# A nanobody against a bacterial nucleotidyltransferase domain

Our target is a bacterial protein containing a nucleotidyltransferase domain, and the chain shown may be just one domain of it. The site brings together its N-terminal stretch, a patch of strand and loop residues, and a helix near its C-terminus.

Here is the target: MTAPVKQIDIKPEELQAVRKILEKHVPEFDVCAFGSRVQWKASRTSDLDLVVMTDKPLSLLQLIDLKEDFSNSDLSFKVDLVDWGATSENFKKIIEKQAVLIHKGNSK

And here is the starting nanobody: QVQLQESGGGLVQAGGSLTLSCAVSGLTLSNYNMGWFRQAPGKEREFVAAIASIAGRKYYTDSVKGRFTISRDNAKNTVFLQMNSLKPEDTAVYYCAAGDNYYLGGVYRPEEYNYWGQGTQVTVSS

The predicted pose of the binder on its target:
């Protein structure tokens, strides 16, 4: 189940735009939101923090293409991407306490 | 509609092994957090292990890490808990549970689970 828009401090149309970019570039991966927009401590221009739930780190090309589409989008905020497979154990613990699913991957 | 039924409990000597099964009907396993909880007499129900809906990530309470393994068979709609190197303190009623939430941290909390089995007794003798 993905989080309803009211659980994330983001407009519905912005969430749909985010999901569309995720489906294009990382359709196989679950993606969670965390950070200030999940904790309702965000301003209008606060970053949206996302984590791609990988076993192994994404390829450099895949990550670059994903970041470029977010950068070229009409979103009013920056999207910060975290790769779970490349993340320290201490940071994983922080993410786990607050992360909510926003995009469900196509699993096999 | 949704039913969870545990099996495989019993009496076993310390150091022994058991495999618990949870047969599930009325839901698709990969869409749910599937968890194992246990309750010893006079104690609160405690988290043992889970397979999260998010990325199929597996979680274990510290006291069972390296000894217990959670798995699932989507074709049989069944969740398993392989319990090795059993200790007397593992004695409890073991419950299978399913929860449909979007929080990664929700796997640990019994209140985030909507469906529960009846439980199966595991008794580990010294």
């Amino acid at each position: 189940m993905t989080a309803p828009v009211k659980q994330i401090d983001i407009k519905p149309e912005e969430l749909q735009a985010v999901r569309k970019i995720l489906e294009k570039h990382v359709p196989e991966f679950d993606v969670c939101a965390f950070g200030s927009r999940v904790q309702w401590k965000a301003s209008r221009t606060s970053d949206l923090d996302l984590v791609v739930m990988t076993d192994k780190p994404l390829s450099l090309l895949q990550l670059i293409d994903l970041k470029e589409d977010f950068s070229n989008s009409d979103l009013s905020f920056k999207v910060d991407l975290v790769d779970w497979g490349a993340t320290s154990e201490n940071f994983k613990k922080i993410i786990e306490k607050q992360a909510v699913l926003i995009h469900k991957g196509n699993s096999k | 509609q949704v039913q969870l039924q545990e099996s495989g409990g019993g009496l076993v000597q310390a150091g022994g092994s058991l495999t618990l099964s949870c047969a599930v009907s009325g839901l698709t396993l990969s869409n749910y957090n599937m968890g194992w909880f246990r309750q010893a007499p006079g104690k609160e129900r405690e988290f043992v292990a889970a397979i999260a809906s998010i990325a199929g990530r597996k979680y274990y309470t510290d006291s069972v890490k390296g000894r217990f393994t959670i798995s699932r068979d989507n074709a049989k709609n069944t969740v398993f808990l392989q319990m090795n190197s059993l200790k007397p303190e593992d004695t409890a009623v073991y419950y299978c549970a399913a929860g449909d939430n979007y929080y990664l941290g929700g796997v640990y909390r019994p209140e985030e689970y909507n469906y529960w089995g009846q439980g199966t007794q595991v008794t580990v003798s010294s």

Numbering runs sequentially along each chain, not by an antibody scheme. All structures and binding effects here come from computation, and none is an experimental result. We compare each variant with the parent, meaning the best design so far.

## The CDR2 and CDR3 contacts

We begin with I to L at position 54, in CDR2, where the isoleucine rests against the target's C32, M53 and L101. This variant is predicted to bind much worse, and we drop it. No reliable pose emerges. Leucine is just as greasy but branches differently, so shape probably matters here.

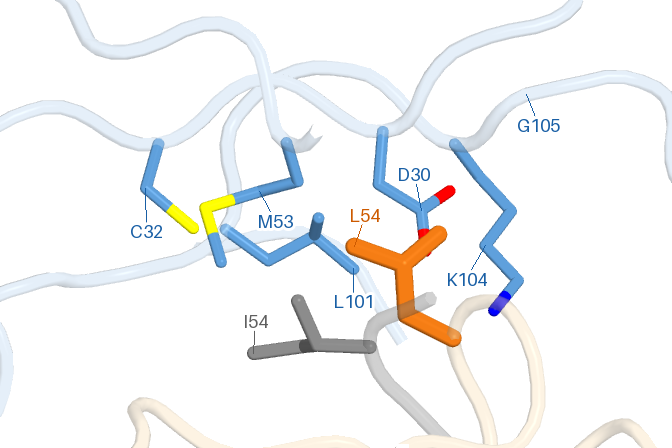
I to L at position 54, overlaid on the parent's pose near target C32, M53 and L101, with the old side chain gray, the new one orange and the target blue. The close-ups each come from a single predicted structure, whose polar contacts are dashed; the text counts only contacts that most of the models share.

Now take L to F at position 104, in CDR3. The leucine touches target E96 and A99 and shares a backbone hydrogen bond with A99. Predicted binding is about the same, so leucine stays. The ring also reaches target M53, and binder S30 gains a backbone hydrogen bond to target K104, but the bond with A99 goes. Perhaps these cancel.

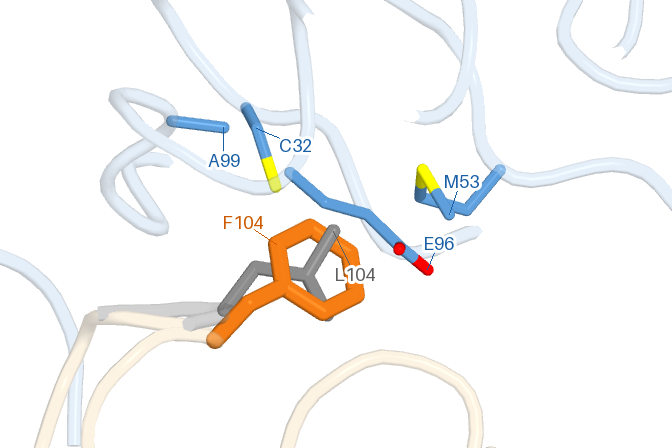
L to F at position 104, with target M53, E96 and A99.

Nearby is N to S at position 101, where the asparagine only grazes target M1. The variant is expected to be a stronger binder and becomes the parent. Serine makes no lasting target contact, and binder R57 now sits near the like-charged target K92. Neither explains the gain, though an effect on the loop's shape might.

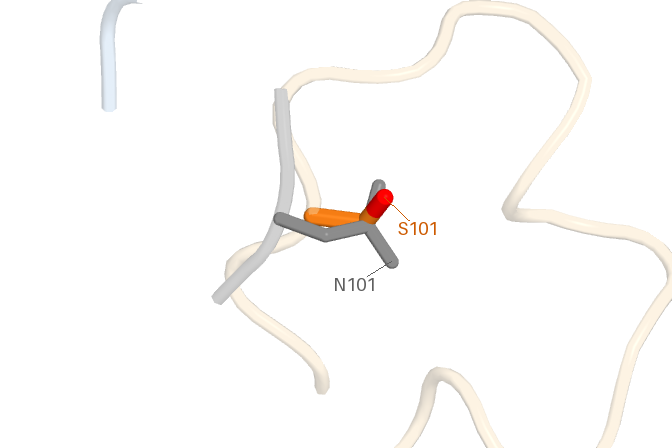
N to S at position 101, with no target residue close enough to draw.

## The CDR1 edge

Consider S to F at position 30, a serine that just brushes target K104. The variant is expected to be a far weaker binder, and we keep serine. The model finds no convincing pose. A bulky, nonpolar ring may sit badly beside the target's polar tail.

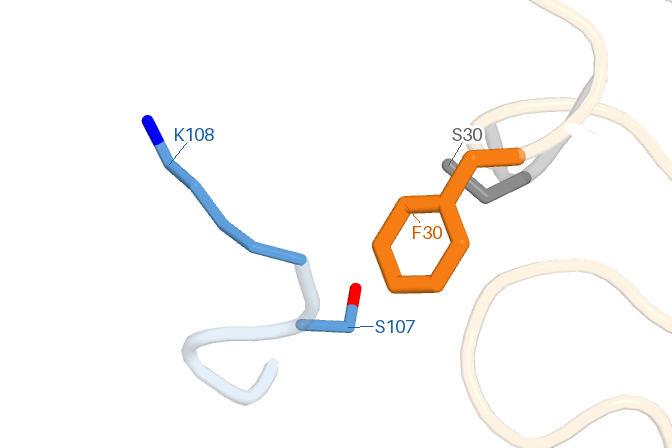
S to F at position 30, overlaid on the parent's pose near target S107 and K108.

What about S to Q at position 30, starting from that same light contact? Predicted binding hardly changes, and the parent stands. Glutamine also only skims target K104, so a flexible polar group seems acceptable without adding anything.

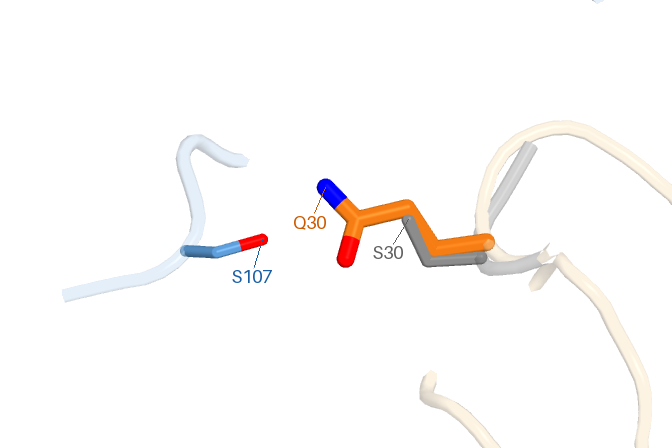
S to Q at position 30, beside target S107.

## CDR3 along the target's surface

Next comes Y to D at position 102. The tyrosine lies across target T2, A3, P4, Q7 and V100, hydrogen-bonds to Q7, and pairs backbones with L101. This variant is predicted to bind worse, so tyrosine stays. Aspartate holds on to L101 alone, and the pose shifts. Binder Y103 loses target Q7 and V100, while new hydrogen bonds form to target E96 and K97. A short acid probably cannot replace the ring's broad surface.

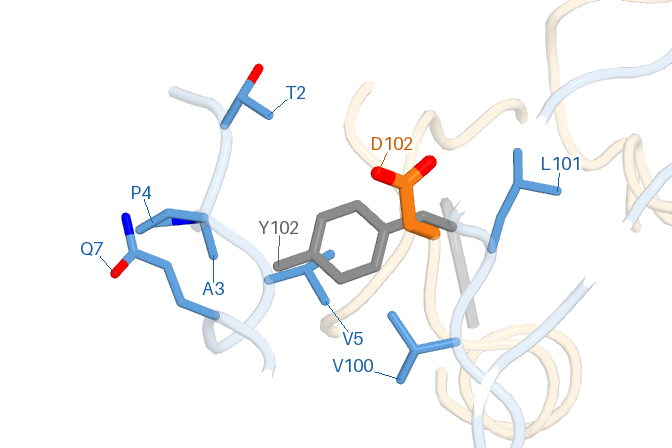
Y to D at position 102, among target T2, A3, P4, Q7, V100 and L101.

Further along we have G to M at position 105, where glycine makes a backbone hydrogen bond with target E96. Here the variant is predicted to bind better, and we carry it forward. That bond goes, but methionine lies against target E96 and K97, plausibly covering their side-chain carbons. Binder R57 also trades its closeness to target K92 for a salt bridge with E96, and binder S30 and A55 pick up contacts, so the benefit may be spread out.

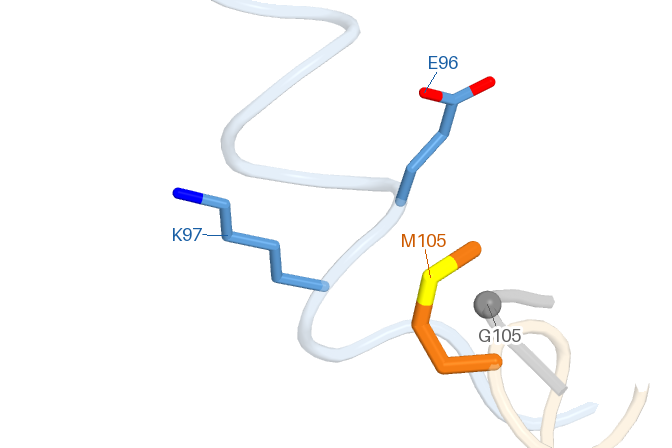
G to M at position 105, with target E96 and K97.

Then there is D to S at position 100, whose aspartate leans on target M1. We see essentially no change in predicted binding and keep aspartate. Serine touches M1 too, which suggests the charge is dispensable.

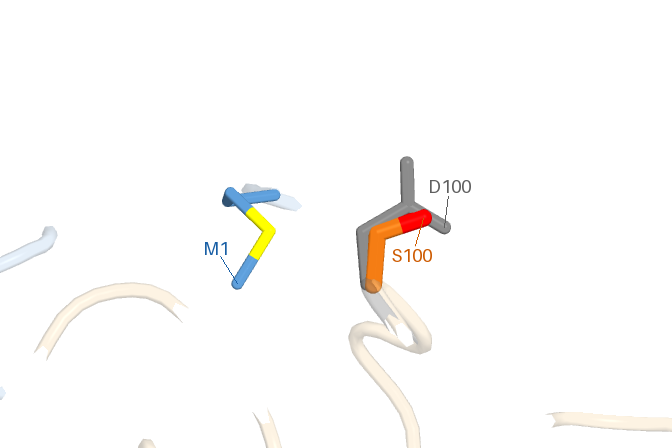
D to S at position 100, beside target M1.

Try D to P at position 100, with the same M1 contact at stake. A much weaker binder is expected, and the edit is discarded. Proline has no steady contact with the target. It restricts the backbone and lacks an amide hydrogen, so it may distort CDR3 where serine does not.

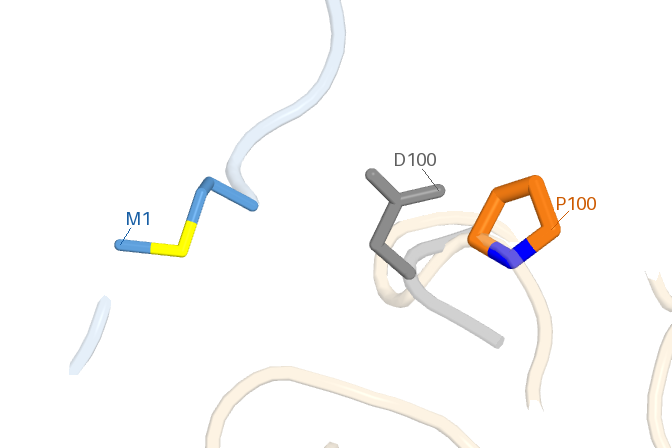
D to P at position 100, near target M1.

## Around the target's W84, V100 and tail

In CDR2, we turn to R to T at position 57. Arginine lies against target W84 and forms that salt bridge with E96. The variant is predicted to bind far worse, so the parent stands. Threonine loses both contacts and merely grazes target M53. It is probably too short to reach the tryptophan.

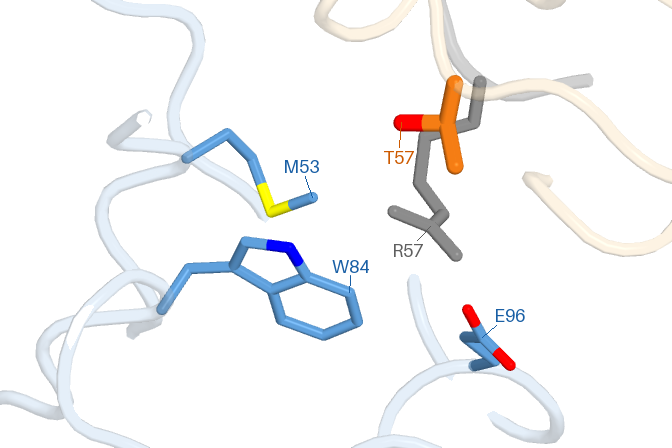
R to T at position 57, with target M53, W84 and E96.

Back in CDR3 is Y to V at position 103, where the tyrosine rests on target V100. The variant is expected to bind about as well, and tyrosine stays. Valine makes only glancing contact with target A99 and V100, so this ring apparently contributes less than its neighbour at 102.

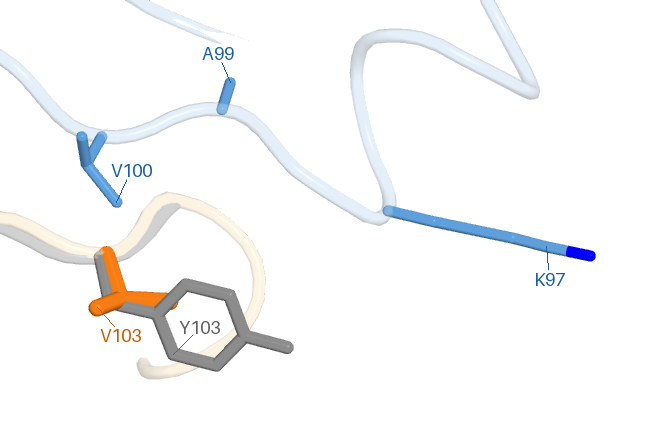
Y to V at position 103, near target K97, A99 and V100.

Now S to D at position 30, which in this parent has a backbone hydrogen bond to target K104. Predicted binding stays level, and serine remains. Aspartate keeps that bond and adds one to target S107. At an exposed edge, such a bond may offer little over water.

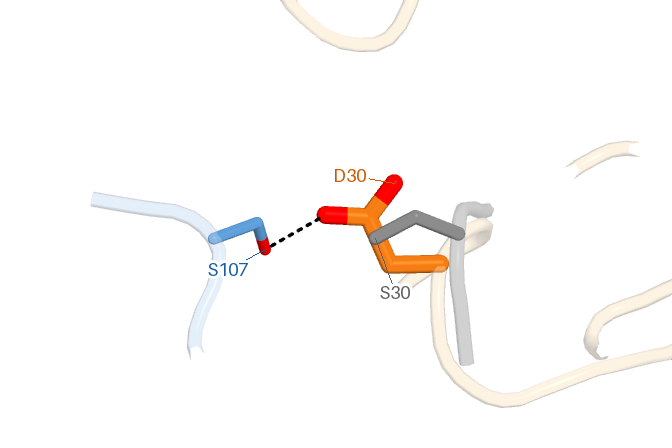
S to D at position 30, beside target S107.

Consider R to L at position 57, again starting from arginine's contacts with target W84 and E96. This variant is expected to be a stronger binder, and it is our new parent. The salt bridge is gone, yet leucine still lies against W84. Taken with threonine, this suggests that nonpolar contact with the tryptophan matters more than the charge.

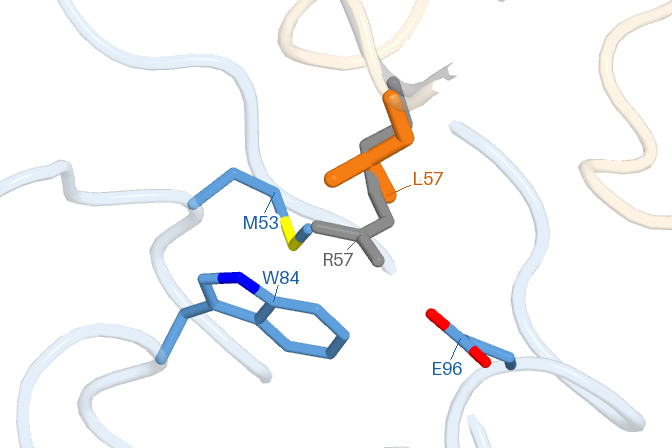
R to L at position 57, with target M53, W84 and E96.

## The tip of CDR2

We move to A to Y at position 55. Alanine touches target M53 and makes a backbone hydrogen bond to target D30. The variant is predicted to bind much like the parent, so alanine stays. Tyrosine keeps both contacts, reaches target T54, D55 and W84, and hydrogen-bonds to T54's backbone and to D55. Binder Y102 loses target M1. More contacts, then, need not improve predicted binding.

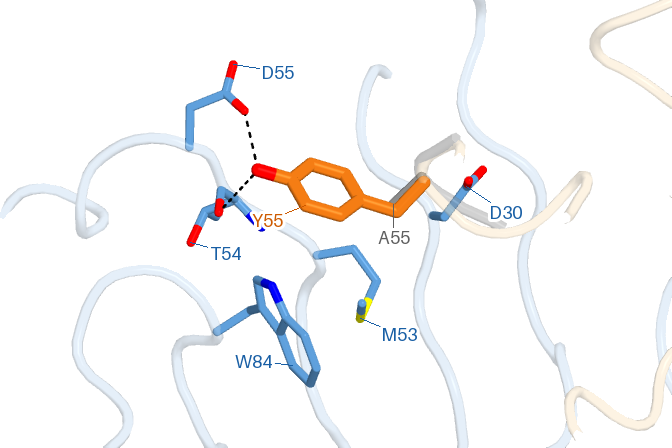
A to Y at position 55, among target D30, M53, T54, D55 and W84.

Next door is I to D at position 54, where isoleucine still meets target C32, M53 and L101. Binding is predicted to be much worse, and we drop the edit. The nanobody adopts a different pose, with aspartate forming a salt bridge to target K92, close to the like-charged E89. Burying an acid in the original nonpolar patch is presumably too costly.

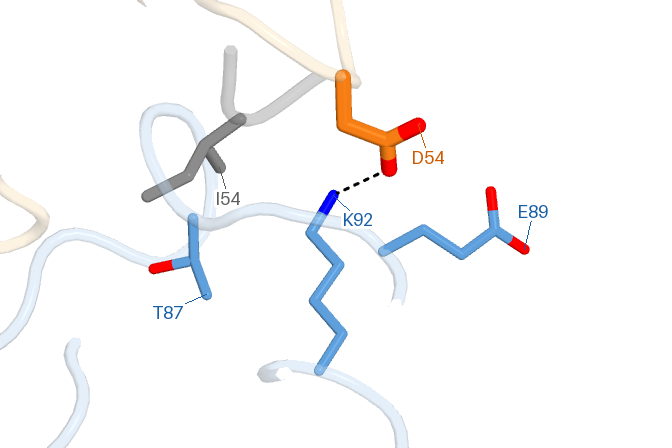
I to D at position 54, with the parent overlaid on the variant's pose near target T87, E89 and K92.

Take I to K at position 54, replacing those same nonpolar contacts. The variant is expected to be a far weaker binder and is set aside. No trustworthy pose appears, and lysine probably suits the patch in neither charge nor shape.

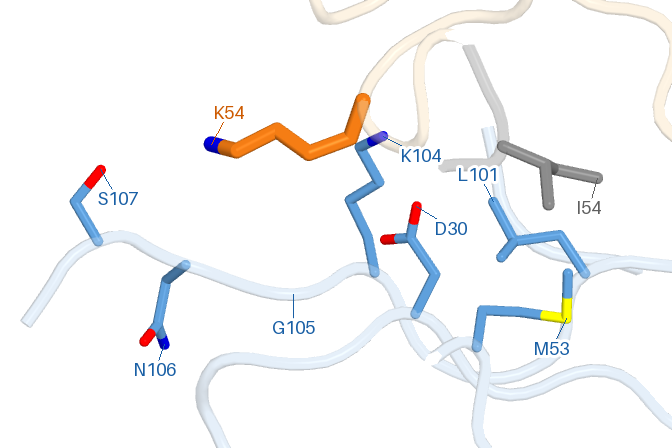
I to K at position 54, overlaid on the parent's pose near target D30, M53, L101 and K104.

And I to W at position 54, facing the same three target residues? It is predicted to bind far worse, so isoleucine stays. Tryptophan spreads over target D30, C32, A99, V100 and L101 but misses M53, and binder S53 loses a hydrogen bond to target K104. With leucine in mind, we can infer that fit matters more than sheer nonpolar area.

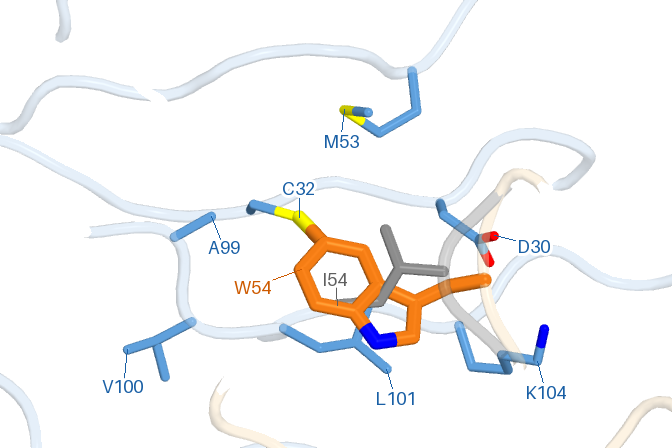
I to W at position 54, among target D30, C32, M53, A99, V100 and L101.

## What this target wants

The best design carries N to S at position 101, G to M at position 105 and R to L at position 57. It is predicted to bind far better than the starting nanobody, and its interface is modelled with confidence.

Here is its sequence: QVQLQESGGGLVQAGGSLTLSCAVSGLTLSNYNMGWFRQAPGKEREFVAAIASIAGLKYYTDSVKGRFTISRDNAKNTVFLQMNSLKPEDTAVYYCAAGDSYYLMGVYRPEEYNYWGQGTQVTVSS

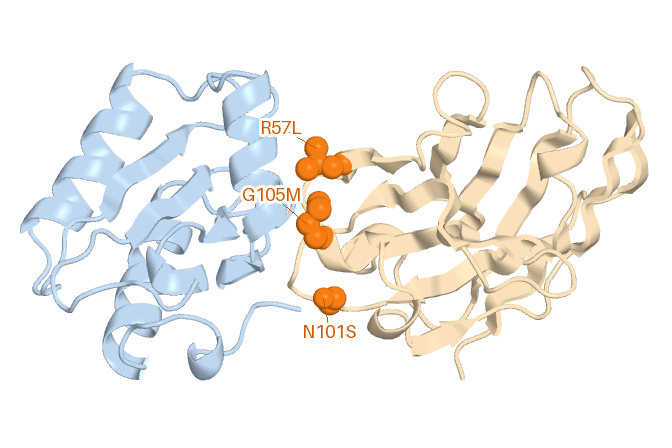
The whole final complex, with the target pale blue, the binder pale orange and the side chains that differ from the start as orange spheres.

The predictions favor isoleucine at binder position 54, against target C32, M53 and L101, and tyrosine at 102, across the target's N-terminal stretch and V100. They favor a nonpolar side chain at 57 that reaches target W84, methionine at 105 against target E96 and K97, and serine at 101, for reasons the contacts leave open.

Positions 55, 103 and 104 tolerate the substitutions tried, while 30 and 100 accept the polar ones, all without predicted gain. What the predictions disfavor is phenylalanine at 30, threonine at 57, proline at 100, aspartate at 102, and every replacement tried at 54, even one as similar as leucine.